# Side-chain swaps in a minibinder against a Streptomyces NTF2 family protein

The target is a nuclear transport factor 2 (NTF2) family protein from Streptomyces.

Target sequence: MALNDNIQNLSATDNVRVVAEFSDLYFFKGDKEAAFKLLADDCVTVEAEGLPYGGEWKGADGFDRMIGHITDLFESTVNTFHVKYRDAGDVVLADADLNMRNRRTGKVLPMRVIELWHVVDGKIKRIEVFYQDTKAVSDHAQGK

Starting minibinder sequence: LKDRPFSFGILIFFALLEYLIEELDENGPSSGADAELYAYAKERRAEMQEMIDAAAERERARQ

Predicted starting complex, target first:
């Protein structure tokens, strides 16, 4: 195995670049077609059980529909957020403190959220989302 | 975009840009592709910072 290939291919910033490019295309630019090329064909997005958008969402279509459910329910305030990134090989970890506003009621729920982005061969293969308190998020979605 | 609810994805993306900029500040771009990414990240961060500042001002007015 060539040393240059191994070192360059295992750079911590390469996987973060894939996630950043996907996020730019999908969330910022709204270029979904280009964004979806960065998802593996068998990509799965997993949201916490018990949430209205919980479970496994398959493929680009699944991801897009899952995002639609979240954006119908919640928005984020920008007062404070803290995000820490770690490269654990094929995983890019986001550790976020977010303020979740219920769009219907205007109530705000502070929540710590962990996202694991699994990147394999330059493609996002799996996205897993974890909440400090899933019951609180579920109650929040119901307007409680 | 200026009148939209501020999505979680936008905030996470902004933090990703911060991470990339800090890494490339510390280590320097090692290739032409790294140099392009660095310039892009700084420009996009500046655009997003303006959006975030405006949204934060609106949030303070709400509270």
């Amino acid at each position: 195995m060539a040393l240059n290939d191994n070192i360059q291919n295992l750079s911590a910033t390469d996987n973060v670049r894939v996630v950043a490019e996907f996020s730019d295309l999908y969330f910022f630019k709204g270029d979904k077609e280009a964004a979806f090329k960065l998802l593996a064909d068998d990509c799965v997005t997993v949201e916490a059980e018990g949430l209205p958008y919980g479970g496994e969402w398959k493929g680009a279509d699944g991801f897009d529909r899952m995002i639609g459910h979240i954006t119908d329910l919640f928005e984020s305030t920008v007062n404070t957020f803290h995000v820490k990134y770690r490269d654990a090989g094929d995983v890019v970890l986001a550790d976020a403190d977010l303020n979740m506003r219920n769009r219907r009621t205007g109530k705000v729920l502070p929540m710590r959220v962990i996202e694991l982005w699994h990147v394999v061969d330059g493609k996002i293969k799996r996205i897993e989302v974890f909440y400090q308190d899933t019951k609180a998020v579920s109650d929040h979605a119901q307007g409680k | 975009l200026k009148d939209r609810p501020f999505s979680f994805g936008i905030l996470i993306f902004f933090a990703l840009l911060e991470y990339l900029i800090e890494e490339l500040d510390e280590n320097g771009p090692s290739s032409g592709a790294d140099a392009e990414l660095y310039a892009y990240a700084k420009e996009r961060r500046a655009e997003m910072q303006e959006m975030i500042d405006a949204a934060a001002e609106r949030e303070r007015a709400r509270q």

Every structure, gain, loss and tie described here is a computational estimate, not a measurement.

## Step 1: L20->A

In the L20->A variant, the predicted interaction with the target is weakened. Binder L20, in helix 1, rests against target V16, and alanine is probably too short to cover that surface. The variant cannot be placed reliably on the target, so its contacts are unknown. The starting design remains the incumbent, the best design so far and the basis for the next swap.

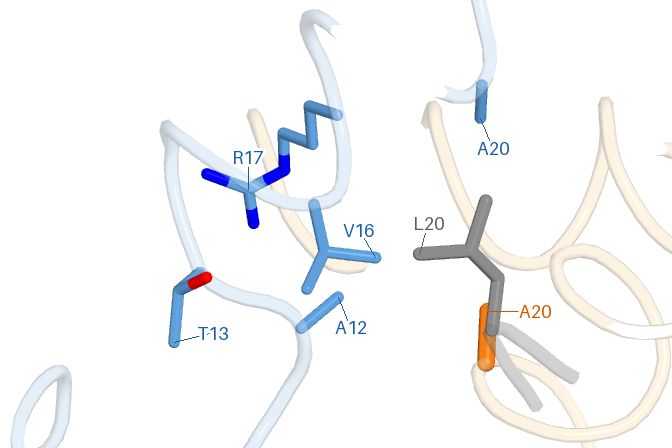
L20->A near target V16, R17 and A20, with the old side chain gray, the new one orange and target residues blue. Dashes in these pictures mark polar contacts in a single prediction; some don't hold up in repeat predictions, and the text doesn't count them.

## Step 2: F6->N + F8->M

Checked in silico, F6->N + F8->M looks like a downgrade. Binder F6, in a loop, touches target V78 and shares a backbone hydrogen bond with S76. Binder F8, in helix 1, sits among target I70, F74, E75, S76, L98 and M100. No dependable complex emerges for the variant. Losing the ring from that largely nonpolar site is a plausible cause, but the swaps cannot be separated.

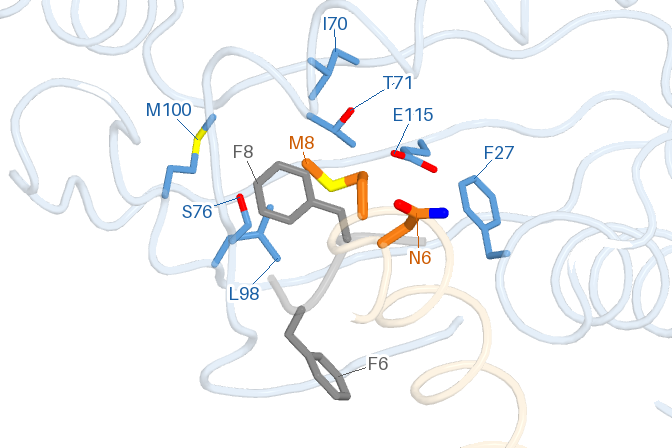
F6->N + F8->M with target I70, S76, L98 and M100.

## Step 3: A56->L

The A56->L change is predicted to be neutral for binding. Binder A56, in helix 2, only grazes target V78, whereas leucine leans on it. Elsewhere, the salt bridge from binder D34 to target R17 disappears. The added nonpolar contact brings no net gain, and the incumbent stays.

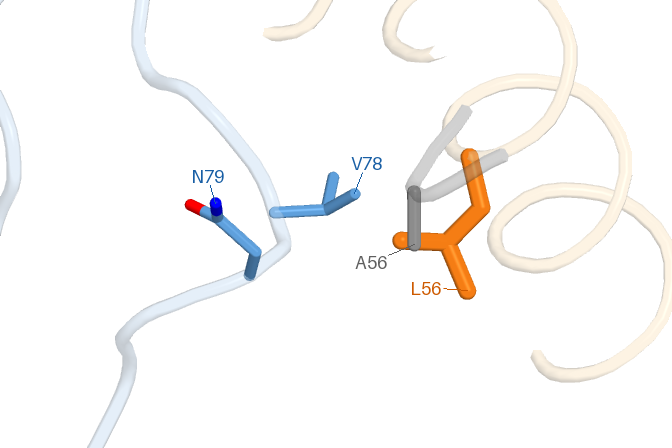
A56->L beside target V78 and N79.

## Step 4: A56->I

For mutant A56->I, modelled target binding is preserved. Isoleucine also reaches target V78, while binder I10 loses touch with target F28. Neither larger residue is kept, and the two results suggest that extra bulk here offers little.

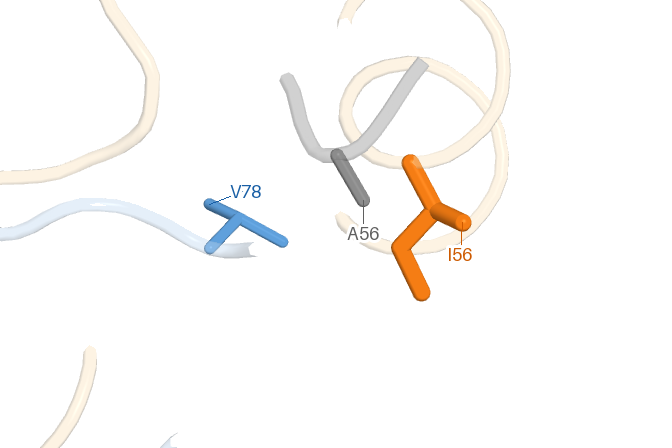
A56->I beside target V78.

## Step 5: I12->V

In the I12->V variant, the computed interaction is about the same. Binder position 12, in helix 1, retains its backbone hydrogen bond to target Y85, and valine also lies against that tyrosine. Trimming a β-branched side chain by one carbon apparently matters little, and the incumbent is unchanged.

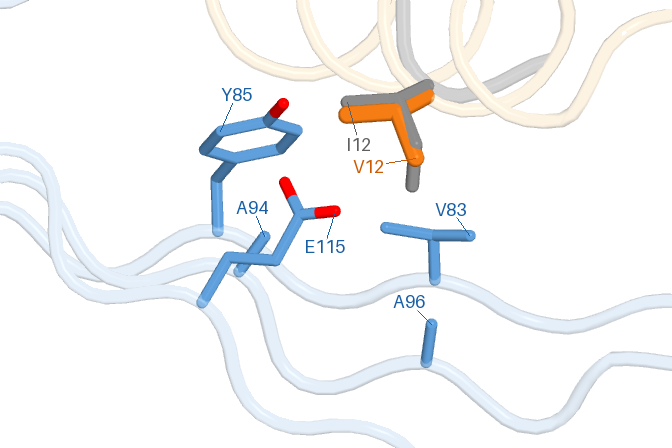
I12->V with target V83, Y85, A94, A96 and E115.

## Step 6: I10->S + D34->E

Checked in silico, I10->S + D34->E looks like a weaker binder. In the incumbent, I10 of helix 1 meets target F27 and F28, and D34 of helix 2 forms a salt bridge with target R17. The variant's placement is uncertain. Serine would cover little of the aromatic pair, while glutamate keeps the charge but moves it outward, so either swap could be responsible.

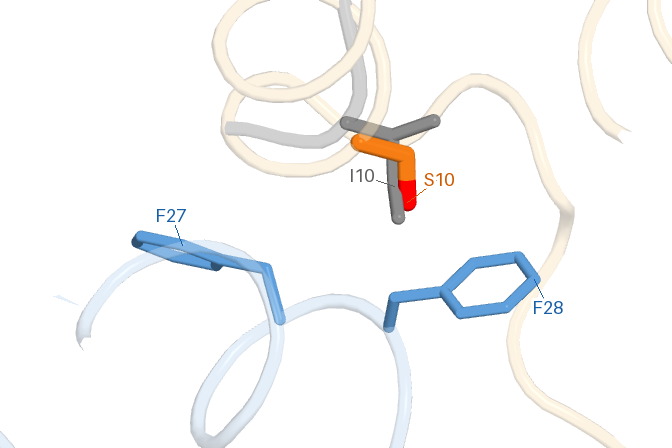
I10->S next to target F27 and F28.

## Step 7: L16->V

The L16->V change is neutral for predicted binding. Binder L16, in helix 1, contacts target V19, A20 and Y85, and its backbone hydrogen-bonds to Y85. Valine retains only the A20 contact. The contacts do not explain why these losses are tolerated, and the incumbent keeps leucine.

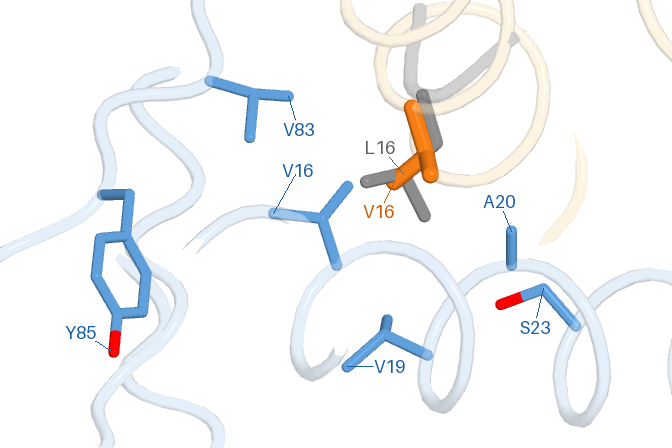
L16->V among target V19, A20 and Y85.

## Step 8: F6->Y + L16->F

For mutant F6->Y + L16->F, expected binding is diminished, and no reliable bound structure is found. Tyrosine adds a hydroxyl to the binder loop residue beside target V78. Phenylalanine puts a rigid ring where binder L16 fits between target V19, A20 and Y85. Crowding there is possible, although the loop swap may contribute too.

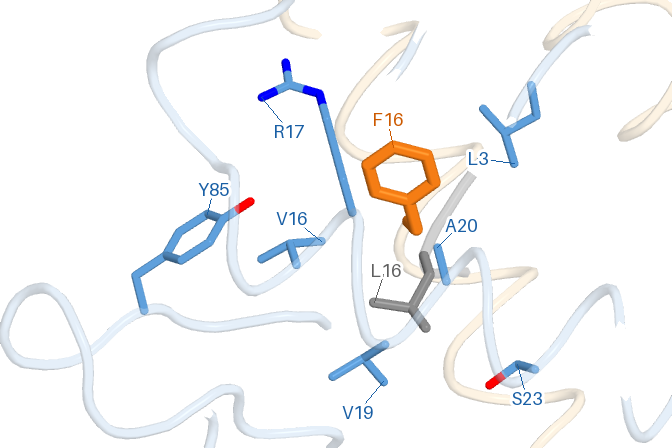
L16->F among target V19, A20, S23 and Y85.

## Step 9: D34->E + L37->E

In the D34->E + L37->E variant, the modelled interaction is weakened. Both helix 2 positions originally engage target R17, binder D34 through charge and L37 through packing. The variant has no trustworthy bound arrangement. Glutamate may be a poor substitute for leucine against arginine's hydrocarbon stem. However, D34->E also appears in step 6 and is never tested alone, so it may account for both losses.

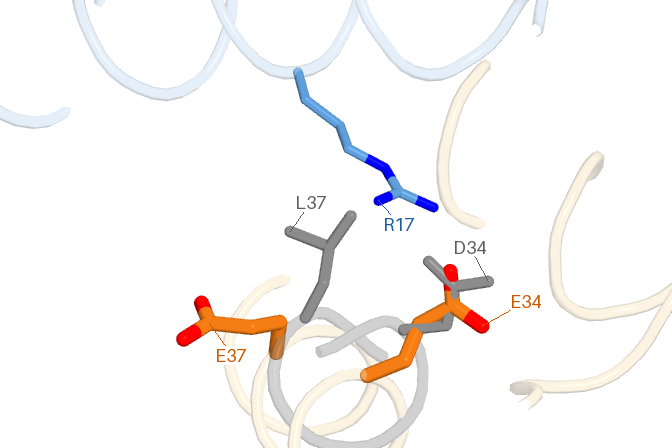
D34->E + L37->E near target R17, with the variant laid onto the earlier design's pose.

## Step 10: I10->Q + R62->H

Checked in silico, I10->Q + R62->H looks like a wash. Binder Q10 gives up target F28 but stays against F27 and hydrogen-bonds to its backbone, suggesting that a long polar side chain can serve here. Near the end of helix 2, H62 loses both the arginine's salt bridge to target E75 and its like-charge proximity to target R101. Binder E59 trades its salt bridge with R101 for a hydrogen bond to target N79. Neither swap is kept.

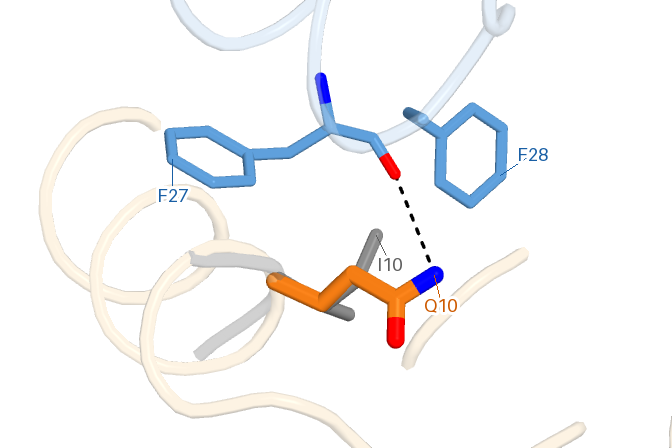
I10->Q next to target F27 and F28.

## Step 11: F13->H + R44->I

The F13->H + R44->I change is computed to be neutral for binding. Binder F13, in helix 1, spans target A20, S23, D24 and F28, while histidine contacts only S23 and D24 but hydrogen-bonds to both. In helix 2, I44 retains target F28 and sheds both the salt bridge to target D24 and the like-charge approach to K29. Binder Y40 gains a hydrogen bond to that lysine. Gains and losses may cancel, and the incumbent stands.

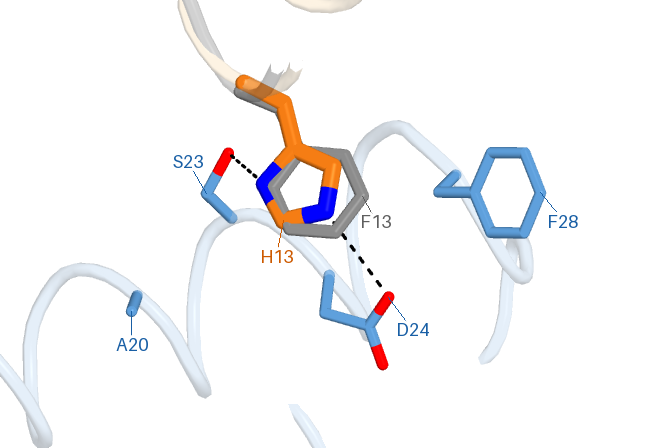
F13->H with target A20, S23, D24 and F28.

## Step 12: L24->S

For mutant L24->S, predicted binding is diminished, with no well-defined complex. Binder L24 only brushes target R17, so direct contacts do not explain the loss. Leucine may instead support the binder's fold, since serine is less suited to a helix and to a hydrophobic core.

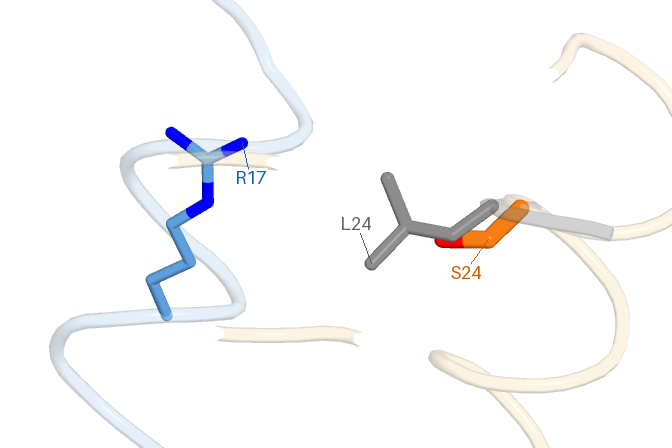
L24->S near target R17.

## Step 13: A15->D

In the A15->D variant, the interaction is predicted to weaken. Binder A15, in helix 1, nestles against target V83 and Y85. The variant cannot be positioned with confidence, but a larger, charged group would probably have to shed water against a mostly nonpolar surface. The starting design is still the incumbent.

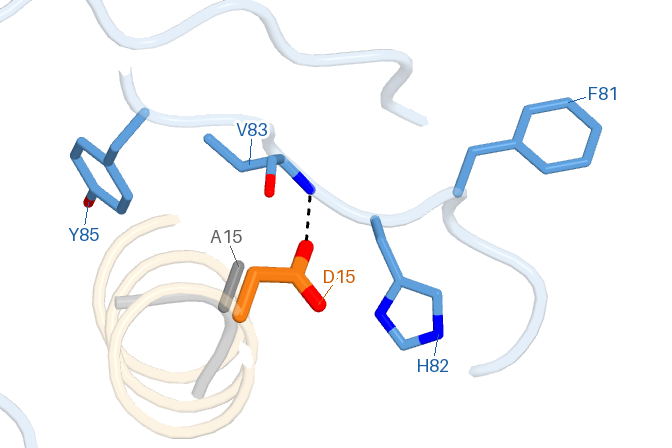
A15->D with target F81, V83 and Y85.

## Step 14: G9->F + A55->V

Checked in silico, G9->F + A55->V looks like a tie. Binder G9, in helix 1, hardly reaches target F27, whereas phenylalanine engages F27, I67 and I70. In helix 2, V55 firms up a marginal contact with target V78. Binder R4, R44 and I52 also gain packing against target F28, D24 and V78, respectively. More contacts do not necessarily make a better design, and the pair is not kept.

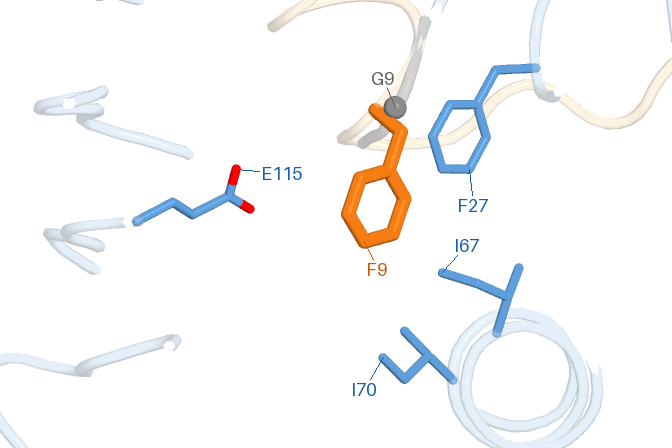
G9->F with target F27, I67 and I70.

## Step 15: I12->F

The I12->F change greatly helps predicted binding. Binder I12 offers only a backbone hydrogen bond to target Y85. Phenylalanine instead reaches across the target's strands to V83, Y85, A94, A96, L98 and E115. Its ring probably fills a mostly hydrophobic pocket that isoleucine and valine leave open. The gain comes even though binder F13, L20 and M51 lose packing against target A20, V16 and F28, respectively. This variant becomes the incumbent.

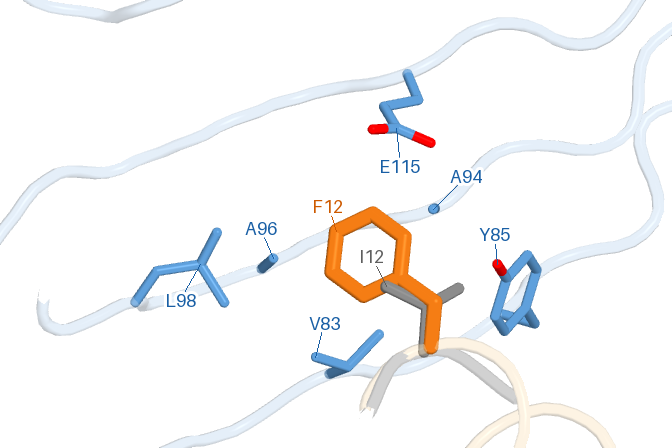
I12->F with target V83, Y85, A94, A96, L98 and E115.

## Step 16: A33->S + E47->P

For mutant A33->S + E47->P, computed binding is sharply diminished. Both binder positions lie in helix 2. S33 skims target R17, where alanine has no steady contact, and P47 loses the glutamate's faint contact with target F28. Binder L20 and M51 regain target V16 and F28, while binder I10 loses F28. These shifts hardly explain so large a drop. Proline may disrupt the helix, because it lacks a backbone amide hydrogen, but its effect is not isolated.

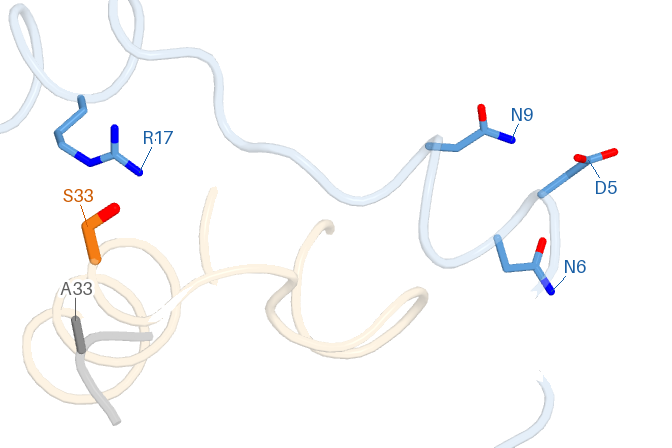
A33->S near target D5, N6, N9 and R17.

## Step 17: F6->V

In the F6->V variant, the modelled interaction is strengthened. Valine keeps the binder loop against target V78, although the backbone hydrogen bond with target S76 is lost. New hydrogen bonds join binder R4 to the backbone of target F28, and binder E59 to the backbones of target V78 and N79. A compact nonpolar residue may let these parts of the binder settle more favorably. The incumbent now carries F6->V + I12->F.

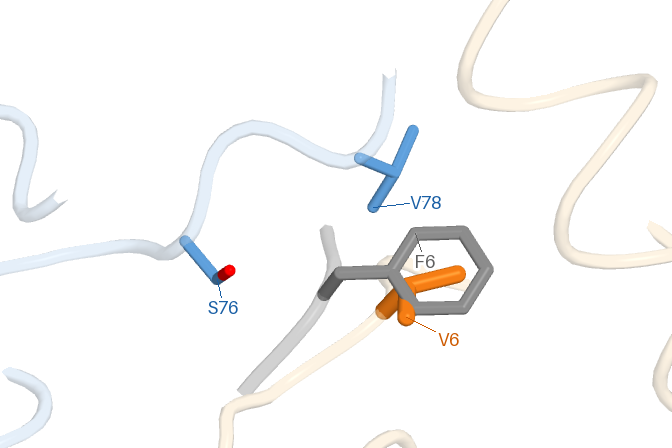
F6->V beside target S76 and V78.

## Step 18: F12->M

Checked in silico, F12->M looks like an even trade. Methionine keeps target V83 and A96 but gives up Y85, A94, L98 and E115, so the contacts alone do not explain the tie. Reaching toward target A96, which neither isoleucine nor valine contacts, may matter more than aromaticity. The incumbent retains F12.

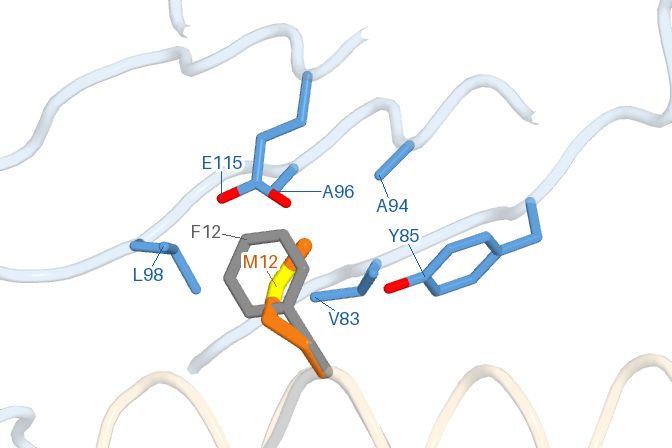
F12->M with target V83, Y85, A96 and L98.

## Step 19: L20->I + Y40->F

The L20->I + Y40->F change is predicted to help binding. In the incumbent, L20 makes only glancing contact with target V16, R17 and A20, whereas isoleucine sits against V16. In helix 2, F40 stays against target D24 but loses the tyrosine's hydrogen bonds to D24 and K29. Binder F12 gains a backbone hydrogen bond to target Y85, and binder E59 a salt bridge with target R101. Better nonpolar fit may outweigh the lost hydrogen bonds, though neither swap can be credited alone. Both are carried forward.

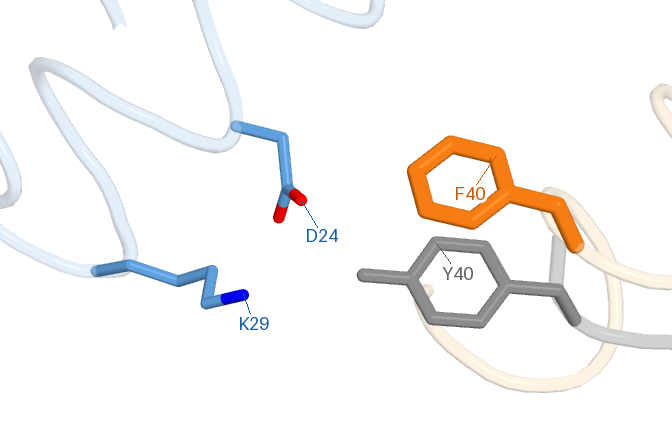
Y40->F beside target D24 and K29.

## The resulting design

The best design overall carries F6->V + I12->F + L20->I + Y40->F. It is predicted to bind far better than the start, and its interface is modelled with confidence.

Final sequence: LKDRPVSFGILFFFALLEYIIEELDENGPSSGADAELYAFAKERRAEMQEMIDAAAERERARQ

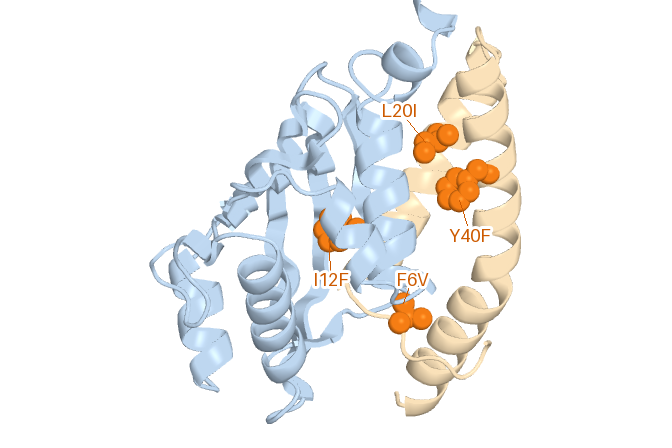
The whole final complex, with the target pale blue, the binder pale orange and side chains that differ from the start as orange spheres.

## What this target wants from a binder

The predictions favor a hydrophobic face on binder helix 1. The clearest preference is at position 12, for a far-reaching nonpolar side chain, phenylalanine or methionine, directed at target V83 and A96. Around it, binder F8 covers target F74, L98 and M100, binder L11 meets target V78 and F81, and the small binder A15 fits against target V83 and Y85. Binder L16, Y19 and I20 cover the target helix around V16, V19 and A20. Binder positions 10 and 13 tolerate glutamine and histidine that form hydrogen bonds, at least in the pairs tested.

Outside that face, the predictions favor valine at binder position 6, against target V78, and isoleucine at 20 together with phenylalanine at 40. Helix 2 supplies L37 against target R17, M48 against target F28, and an acidic E59 beside target N79 and R101. The salt bridges from binder R44 and R62 appear replaceable, and added bulk at positions 9, 55 and 56 brings no computed gain.

The predictions disfavor aspartate at binder position 15, alanine at 20 and serine at 24. Paired swaps also argue, less certainly, against proline within helix 2, asparagine or tyrosine at 6, methionine at 8, serine at 10, phenylalanine at 16, and glutamate at 34 or 37.